Scientist: The target is the periplasmic heavy metal sensor from a Balneolaceae bacterium: MKRIAKTSLIVLLAALFSTQIFAQKRGNDDRRGDRNRPDRDRIQLLMNIPAEVRSDIHVSVFDEYLSLTDAQKKELIAVDQTFNTKMSEVRDEKVNRRKKGGMMKDLRDEHQQAIHKVLTKDQYSVYLEKREDIRYDIRQRLMAYSKEEG

The starting nanobody, numbered sequentially, is: QVQLQESGGGLVQAGGSLRLSCAASGRTRRVLAYGWFRQAPGKEREFVAAISRIFGDTKYVDSVKGRFTISRDNSKNTVYLEMNSLKPEDTAVYYCGAKKGFLFLLGGEDDYDYWGQGTQVTVSS

Backbone model:
């Protein structure tokens, strides 16, 4: 009996637009003897993808499912740029890790609200219905980009 | 840089077909999208089609949908434009462009970083 937590889906979406998940990944000295965990290594690689590319993939997948206007595409790219800039500033703050984590959560919530405001009511309803498919497609494109560049 | 060289243009009668090629060389692994644009005499350069190098997604201007097909062969670093059912209004110099970003969704020529020299397509009635 397997419970699929909705929190896990939300955390993975947040990771697509956050850079500090990389900082928790510890490398090994010996890659040969490492029974490594491909998912953790791939998460680190995904976060190394340039912010502009991550945003372009995000907006492209949203357009596939939601039929965005050109104005909405530009707005979503700007929303992502604001989030990435603010997240970078929070990462550089001289505060303890717990306070920094709270600031990042607030930015992620703010980012989700900004995305919601760009969408029409009908588009947002489709997003809610298809969000697992959208998230999966975004991850697959991020992984494909990382393989081609790697 | 990236160098782009178009070929395959020429004179064709209305209803005919041509296949344009765009060979890319140089640091092409940072190119994320290729596009075809065209410019008729006295007009501004307009978007025709684009393709994502990695994902293969395509976009077309409405006036060519169903008649033109963009494709790529990444092993040859070459992009193609198959042009069928050609009309006199398709007459233009066709340019291949390449960009380092995925902004092909937006389609503007100002987003393209590299351009070829162009190849003439002339469609007679």
């Amino acid at each position: 009996m397997k419970r699929i937590a909705k929190t896990s889906l939300i955390v993975l979406l947040a990771a697509l637009f956050s850079t500090q998940i990389f900082a928790q990944k510890r490398g090994n000295d010996d890659r040969r003897g490492d029974r490594n965990r491909p998912d953790r290594d791939r998460i680190q690689l995904l976060m190394n993808i340039p912010a502009e590319v991550r945003s372009d993939i995000h907006v492209s997948v949203f357009d596939e499912y939601l039929s965005l206007t050109d104005a909405q595409k530009k707005e979503l790219i700007a929303v992502d740029q604001t989030f990435n800039t603010k997240m970078s500033e929070v990462r550089d703050e001289k505060v303890n890790r717990r306070k920094k984590g709270g600031m990042m959560k607030d930015l992620r919530d703010e980012h989700q609200q900004a995305i919601h405001k760009v969408l029409t009511k009908d588009q947002y309803s489709v997003y809610l219905e298809k969000r697992e498919d959208i998230r999966y497609d975004i991850r697959q494109r991020l992984m494909a980009y990382s393989k081609e560049e790697g | 840089q990236v160098q782009l060289q178009e070929s395959g243009g020429g004179l064709v009668q209305a209803g005919g077909s041509l296949r344009l090629s765009c060979a890319a060389s140089g640091r092409t692994r940072r190119v994320l999208a290729y596009g075809w644009f065209r410019q008729a005499p006295g007009k501004e350069r307009e978007f025709v089609a684009a393709i994502s190098r990695i994902f293969g997604d395509t976009k077309y201007v409405d006036s060519v949908k169903g008649r033109f097909t963009i494709s790529r062969d990444n092993s040859k670093n070459t992009v193609y434009l198959e042009m069928n059912s050609l009309k006199p209004e398709d007459t233009a110099v066709y340019y291949c462009g390449a960009k380092k970003g995925f902004l092909f969704l937006l389609g503007g020529e100002d987003d393209y970083d590299y351009w070829g020299q162009g190849t003439q397509v002339t469609v007679s009635s």

All structures and effects on binding are computer predictions rather than measurements.

Scientist: What does R53K+F102P do in the first round?

Colleague: The binder's Arg53, in CDR2, forms salt bridges with the target's Glu148 and Glu149, while Phe102, in CDR3, rests against target Asp56 and hydrogen-bonds to it through the backbone. Predicted binding is weaker, with no reliable pose, so the starting design stays. Proline may constrain the loop, though either change could be responsible.

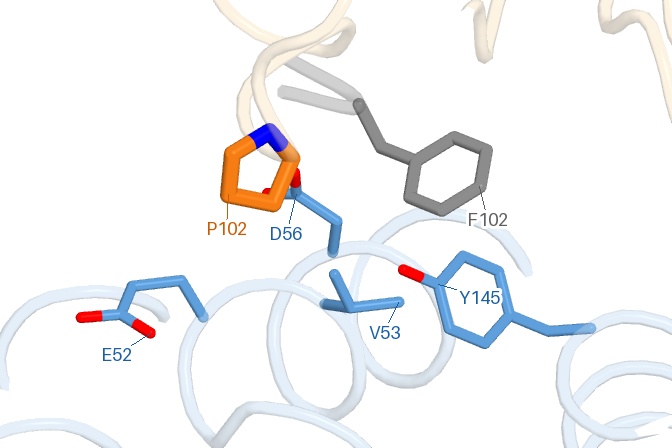
F102P near target Val53 and Asp56, with the old side chain gray, the new one orange and target residues blue. Each close-up shows one of several predicted models, with close polar atoms joined by dashes; the description keeps to bonds found in a majority of the models.

Scientist: What about F55R?

Colleague: Phe55, in CDR2, lies against the target's Ile57 and Arg141. The change is predicted to diminish binding and is dropped. The pose is uncertain, but a positive charge plausibly suits neither a hydrophobic isoleucine nor another arginine.

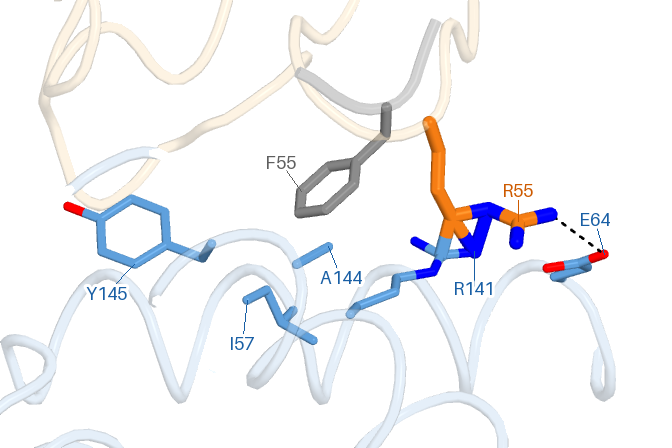
F55R beside target Ile57, Glu64 and Arg141.

Scientist: And R53I+F55H+L103F?

Colleague: Arg53 and Phe55 have the contacts just described, and CDR3's Leu103 makes a backbone hydrogen bond to target Asp56. Predicted binding is again weaker, without a dependable pose, and none is kept. Losing the salt bridges or making position 55 more polar might explain it.

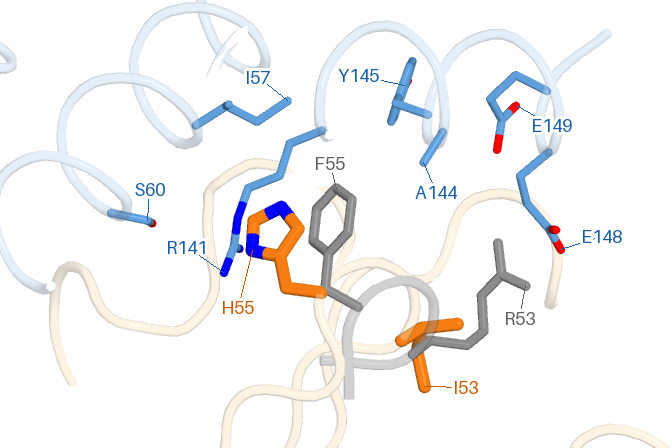
F55H and R53I laid onto the earlier pose, near target Ile57, Arg141, Glu148 and Glu149.

Scientist: How does F104V+G107V+E109D fare?

Colleague: None of these CDR3 residues touches the target steadily beforehand. Together the changes are predicted to boost binding, giving the best design so far. Val104 sits against target Asp56, Val59 and Lys73, while Asp109 makes no steady contact. Backbone hydrogen bonds appear from Val107 and Gly108 to target Asp70, and from Leu105 to target Lys73. Leu103 also settles against Asp56. A better-seated CDR3 seems to outweigh losing Arg53's bridge to Glu149 and binder Ile54's contact with Glu148.

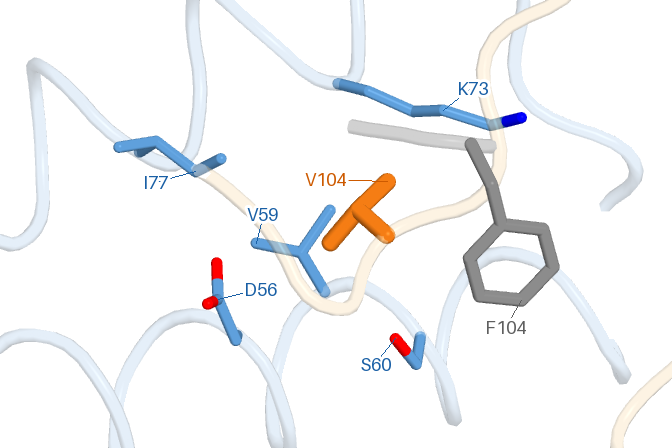
F104V near target Asp56, Val59 and Lys73, with the old binder laid onto the new pose.

Scientist: From there, what happens with V104F+L106P+V107G?

Colleague: Val104 and Val107 hold those new contacts, and Leu106 leans on the target's Asp70 and Lys73. Predicted binding comes out weaker, with no trustworthy pose, so all three stay as they were. Two changes undo recent substitutions, and proline may distort the backbone that meets Asp70.

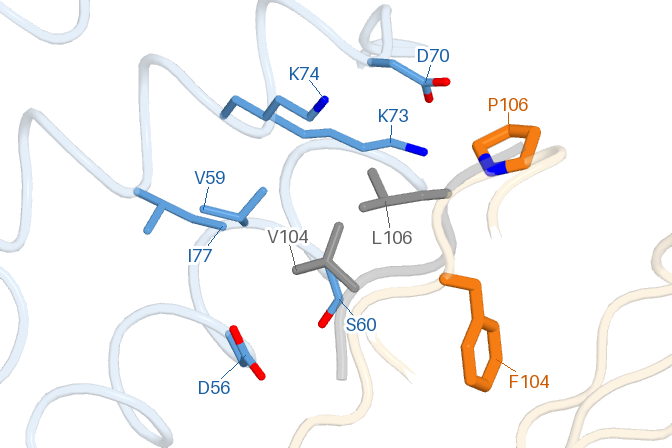
V104F and L106P near target Val59, Asp70 and Lys73.

Scientist: What about F102L+V104W+G108Y?

Colleague: Phe102 now touches target Asp56 and Ile77, Val104 sits among Asp56, Val59 and Lys73, and Gly108 bonds to Asp70. The set is predicted to diminish binding sharply and is discarded. No clear pose emerges, but large rings at 104 and 108 could crowd the interface.

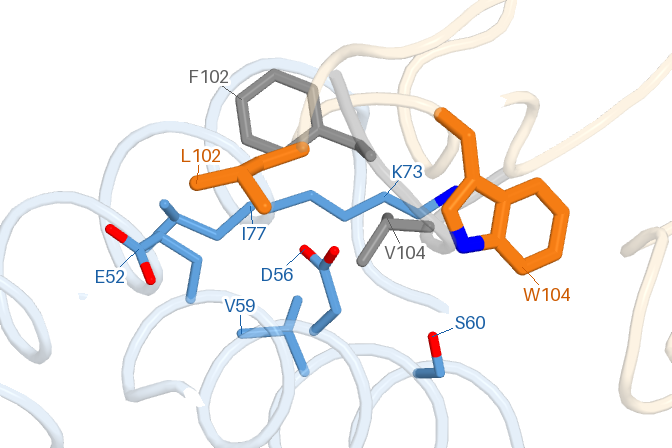
V104W and F102L laid onto the earlier pose, near target Asp56, Val59 and Ile77.

Scientist: And G108K alone?

Colleague: Gly108's contact is that backbone bond to target Asp70. With lysine, predicted binding is much weaker and the pose is unresolved, so glycine stays. A positive charge near aspartate sounds attractive, but the loop may need glycine's small size or its freedom to bend.

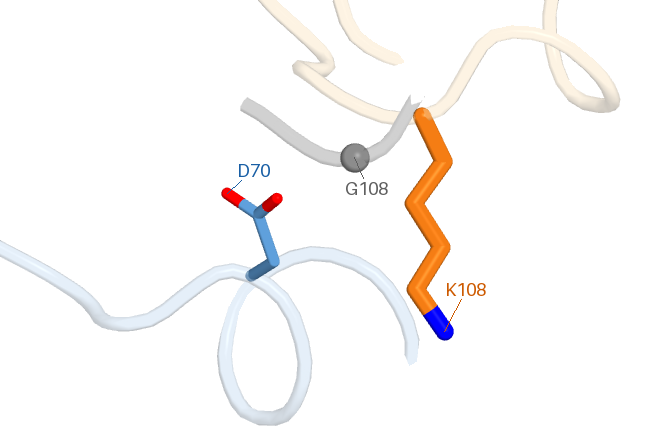
G108K beside target Asp70.

Scientist: What does L103F do by itself?

Colleague: Leu103 both touches target Asp56 and bonds to it through the backbone. Phenylalanine is predicted to boost binding, and this becomes the best design so far. It keeps both contacts and reaches target Ile57, probably burying more hydrophobic surface. Its earlier setback may have come from the accompanying changes or the different CDR3.

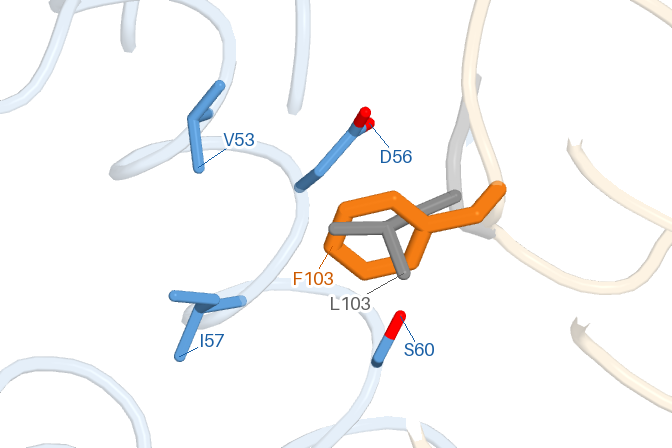
L103F near target Val53, Asp56 and Ile57.

Scientist: How about F102V+L106F+D111S in the next round?

Colleague: Phe102 rests on target Ile77, and Leu106 on Asp70, Lys73 and Lys74. The binder's Asp111 forms a salt bridge with Lys74 but sits near the equally negative Asp70. Predicted binding is much stronger, and all three carry forward. Phe106 keeps leucine's partners, Val102 grazes Asp56, Ser111 just brushes Asp70 and Lys74, and Phe103 now reaches target Val53. Relief of repulsion and a broad ring against the lysines' carbon chains could both help, though their shares can't be separated.

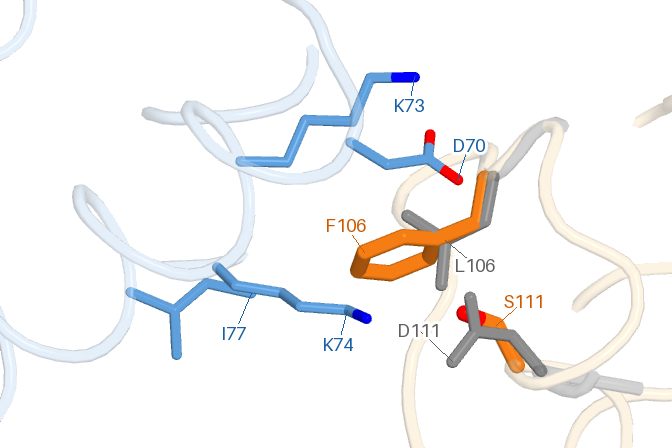
L106F and D111S near target Asp70, Lys73 and Lys74.

Scientist: What follows from F55I+S111T?

Colleague: Phe55 still lies against target Ile57 and Arg141, and Ser111 only skims Asp70 and Lys74. The pair is predicted to diminish binding greatly, leaves no convincing pose and is dropped. Isoleucine is hydrophobic but lacks a flat ring to lay against arginine, which may matter, although threonine could also contribute.

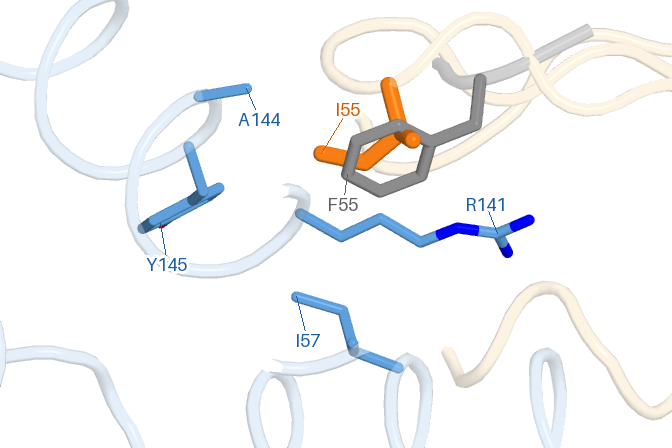
F55I near target Ile57, Arg141 and Tyr145.

Scientist: What about G108S?

Colleague: This again replaces the glycine bonded to target Asp70. Predicted binding is far weaker, so it isn't kept. Serine preserves the backbone bond, while Phe103 loses target Val53. That hardly explains so large a drop, but perhaps even a small side chain strains the loop here.

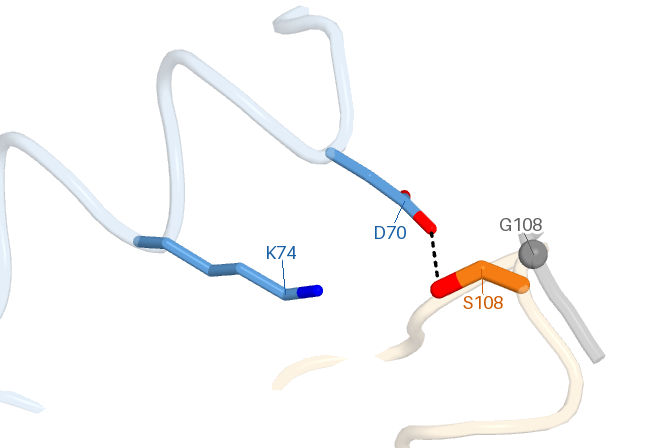
G108S near target Asp70 and Lys74.

Scientist: And L105I+G108S together?

Colleague: Leu105 and Gly108 bond through their backbones to target Lys73 and Asp70, respectively. Predicted binding is much weaker than for the best design so far, which stands. The pose shifts and both bonds vanish. Phe103 leaves target Val53 and Ile57, and Phe106 leaves Asp70. Contacts gained by binder Arg53 with Glu149, and Ile54 with Tyr145 and Glu148, apparently don't compensate. Serine is the likelier cause, given its effect alone.

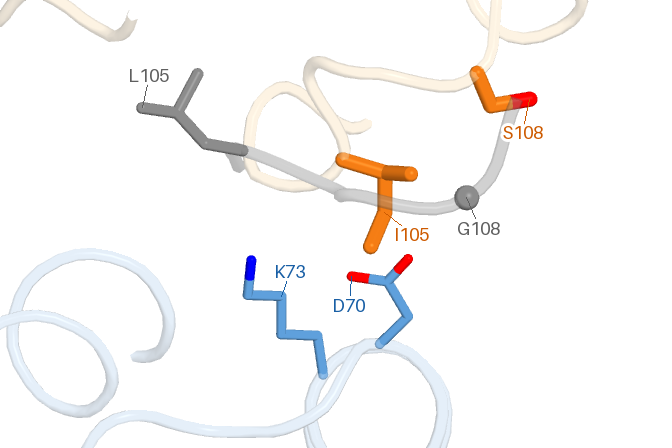
L105I and G108S near target Asp70 and Lys73.

Scientist: How does F103L+L105F turn out?

Colleague: Phe103 covers the target's Val53, Asp56 and Ile57 and bonds to Asp56, while Leu105 bonds to Lys73. The swap is predicted to diminish binding severely and is rejected. No pose is reliable, but leucine presumably gives up the ring's reach, and 105 may lack room for one.

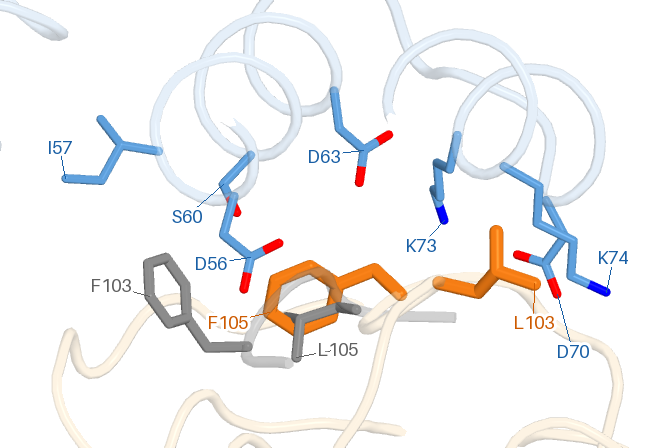
F103L and L105F laid onto the earlier pose, near target Asp56, Ile57 and Lys73.

Scientist: What about V104F+F106W?

Colleague: Val104 touches target Asp56, Val59 and Lys73, and Phe106 touches Asp70, Lys73 and Lys74. Predicted binding becomes far weaker, with no settled pose, so neither is adopted. Enlarging two residues that share Lys73 may overcrowd that spot.

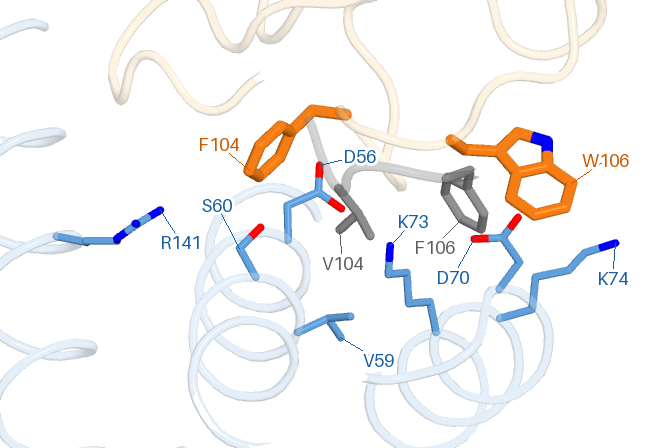
V104F and F106W near target Val59, Lys73 and Lys74.

Scientist: And D57V+F103Y+S111I?

Colleague: The binder's Asp57, in CDR2, forms a salt bridge with target Arg141, despite the nearby negative Glu64. Phe103 spans target Val53, Asp56 and Ile57, and Ser111 lightly touches Asp70 and Lys74. These changes are predicted to diminish binding strongly and are set aside. Without a credible pose, the lost bridge, a hydroxyl on a hydrophobic patch and bulk at 111 all remain possible causes.

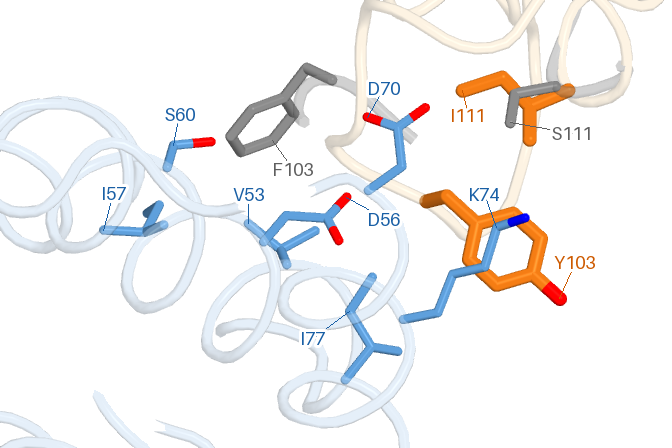
F103Y and S111I laid onto the earlier pose, near target Val53, Ile57, Asp70 and Lys74.

Scientist: What does A33T+L105I do?

Colleague: Ala33, in CDR1, has no steady target contact, and Leu105 has its backbone bond to target Lys73. Predicted binding is stronger, and both are kept. Thr33 likewise makes no steady contact, and Ile105 retains the bond. The binder's Ile54 gains target Tyr145, and Val102 settles against Asp56. Any benefit seems indirect, but isoleucine appears acceptable at 105 when Gly108 remains.

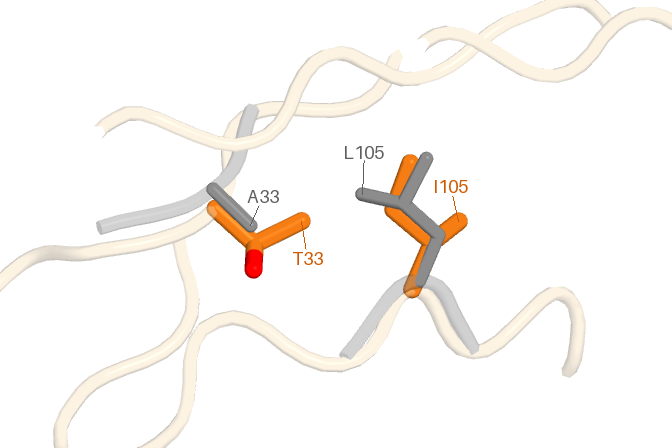
L105I and A33T, with no target residue close enough to be drawn.

Scientist: Which design is best overall?

Colleague: That one, with predicted binding far stronger than at the start and a confidently modelled interface. It carries A33T+F102V+L103F+F104V+L105I+L106F+G107V+E109D+D111S, and its sequence is: QVQLQESGGGLVQAGGSLRLSCAASGRTRRVLTYGWFRQAPGKEREFVAAISRIFGDTKYVDSVKGRFTISRDNSKNTVYLEMNSLKPEDTAVYYCGAKKGVFVIFVGDDSYDYWGQGTQVTVSS

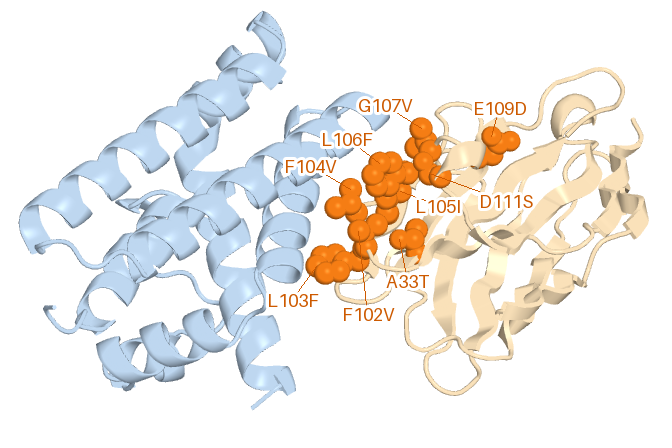
The whole final complex, with the target pale blue, the binder pale orange and side chains that differ from the start as orange spheres.

Scientist: So what does this target want from a binder?

Colleague: The predictions favor a hydrophobic CDR3 lying against the target's helices, secured by backbone hydrogen bonds from 103 to Asp56, 105 to Lys73, and 107 and 108 to Asp70. They favor phenylalanine at 103, over target Val53 and Ile57, and glycine at 108, both supported by single changes. Evidence from combined changes points to valine at 102, 104 and 107, isoleucine or leucine at 105, phenylalanine at 106 against target Lys73 and Lys74, and a small, neutral serine at 111.

In CDR2, they favor keeping Phe55 against target Ile57 and Arg141. The best model also has binder Ile54 on target Tyr145, and salt bridges from binder Asp57 to Arg141 and binder Lys59 to Asp63.

They argue against any side chain at 108 and a positive charge at 55. More tentatively, they disfavor large rings at 104 and proline at 102 or 106.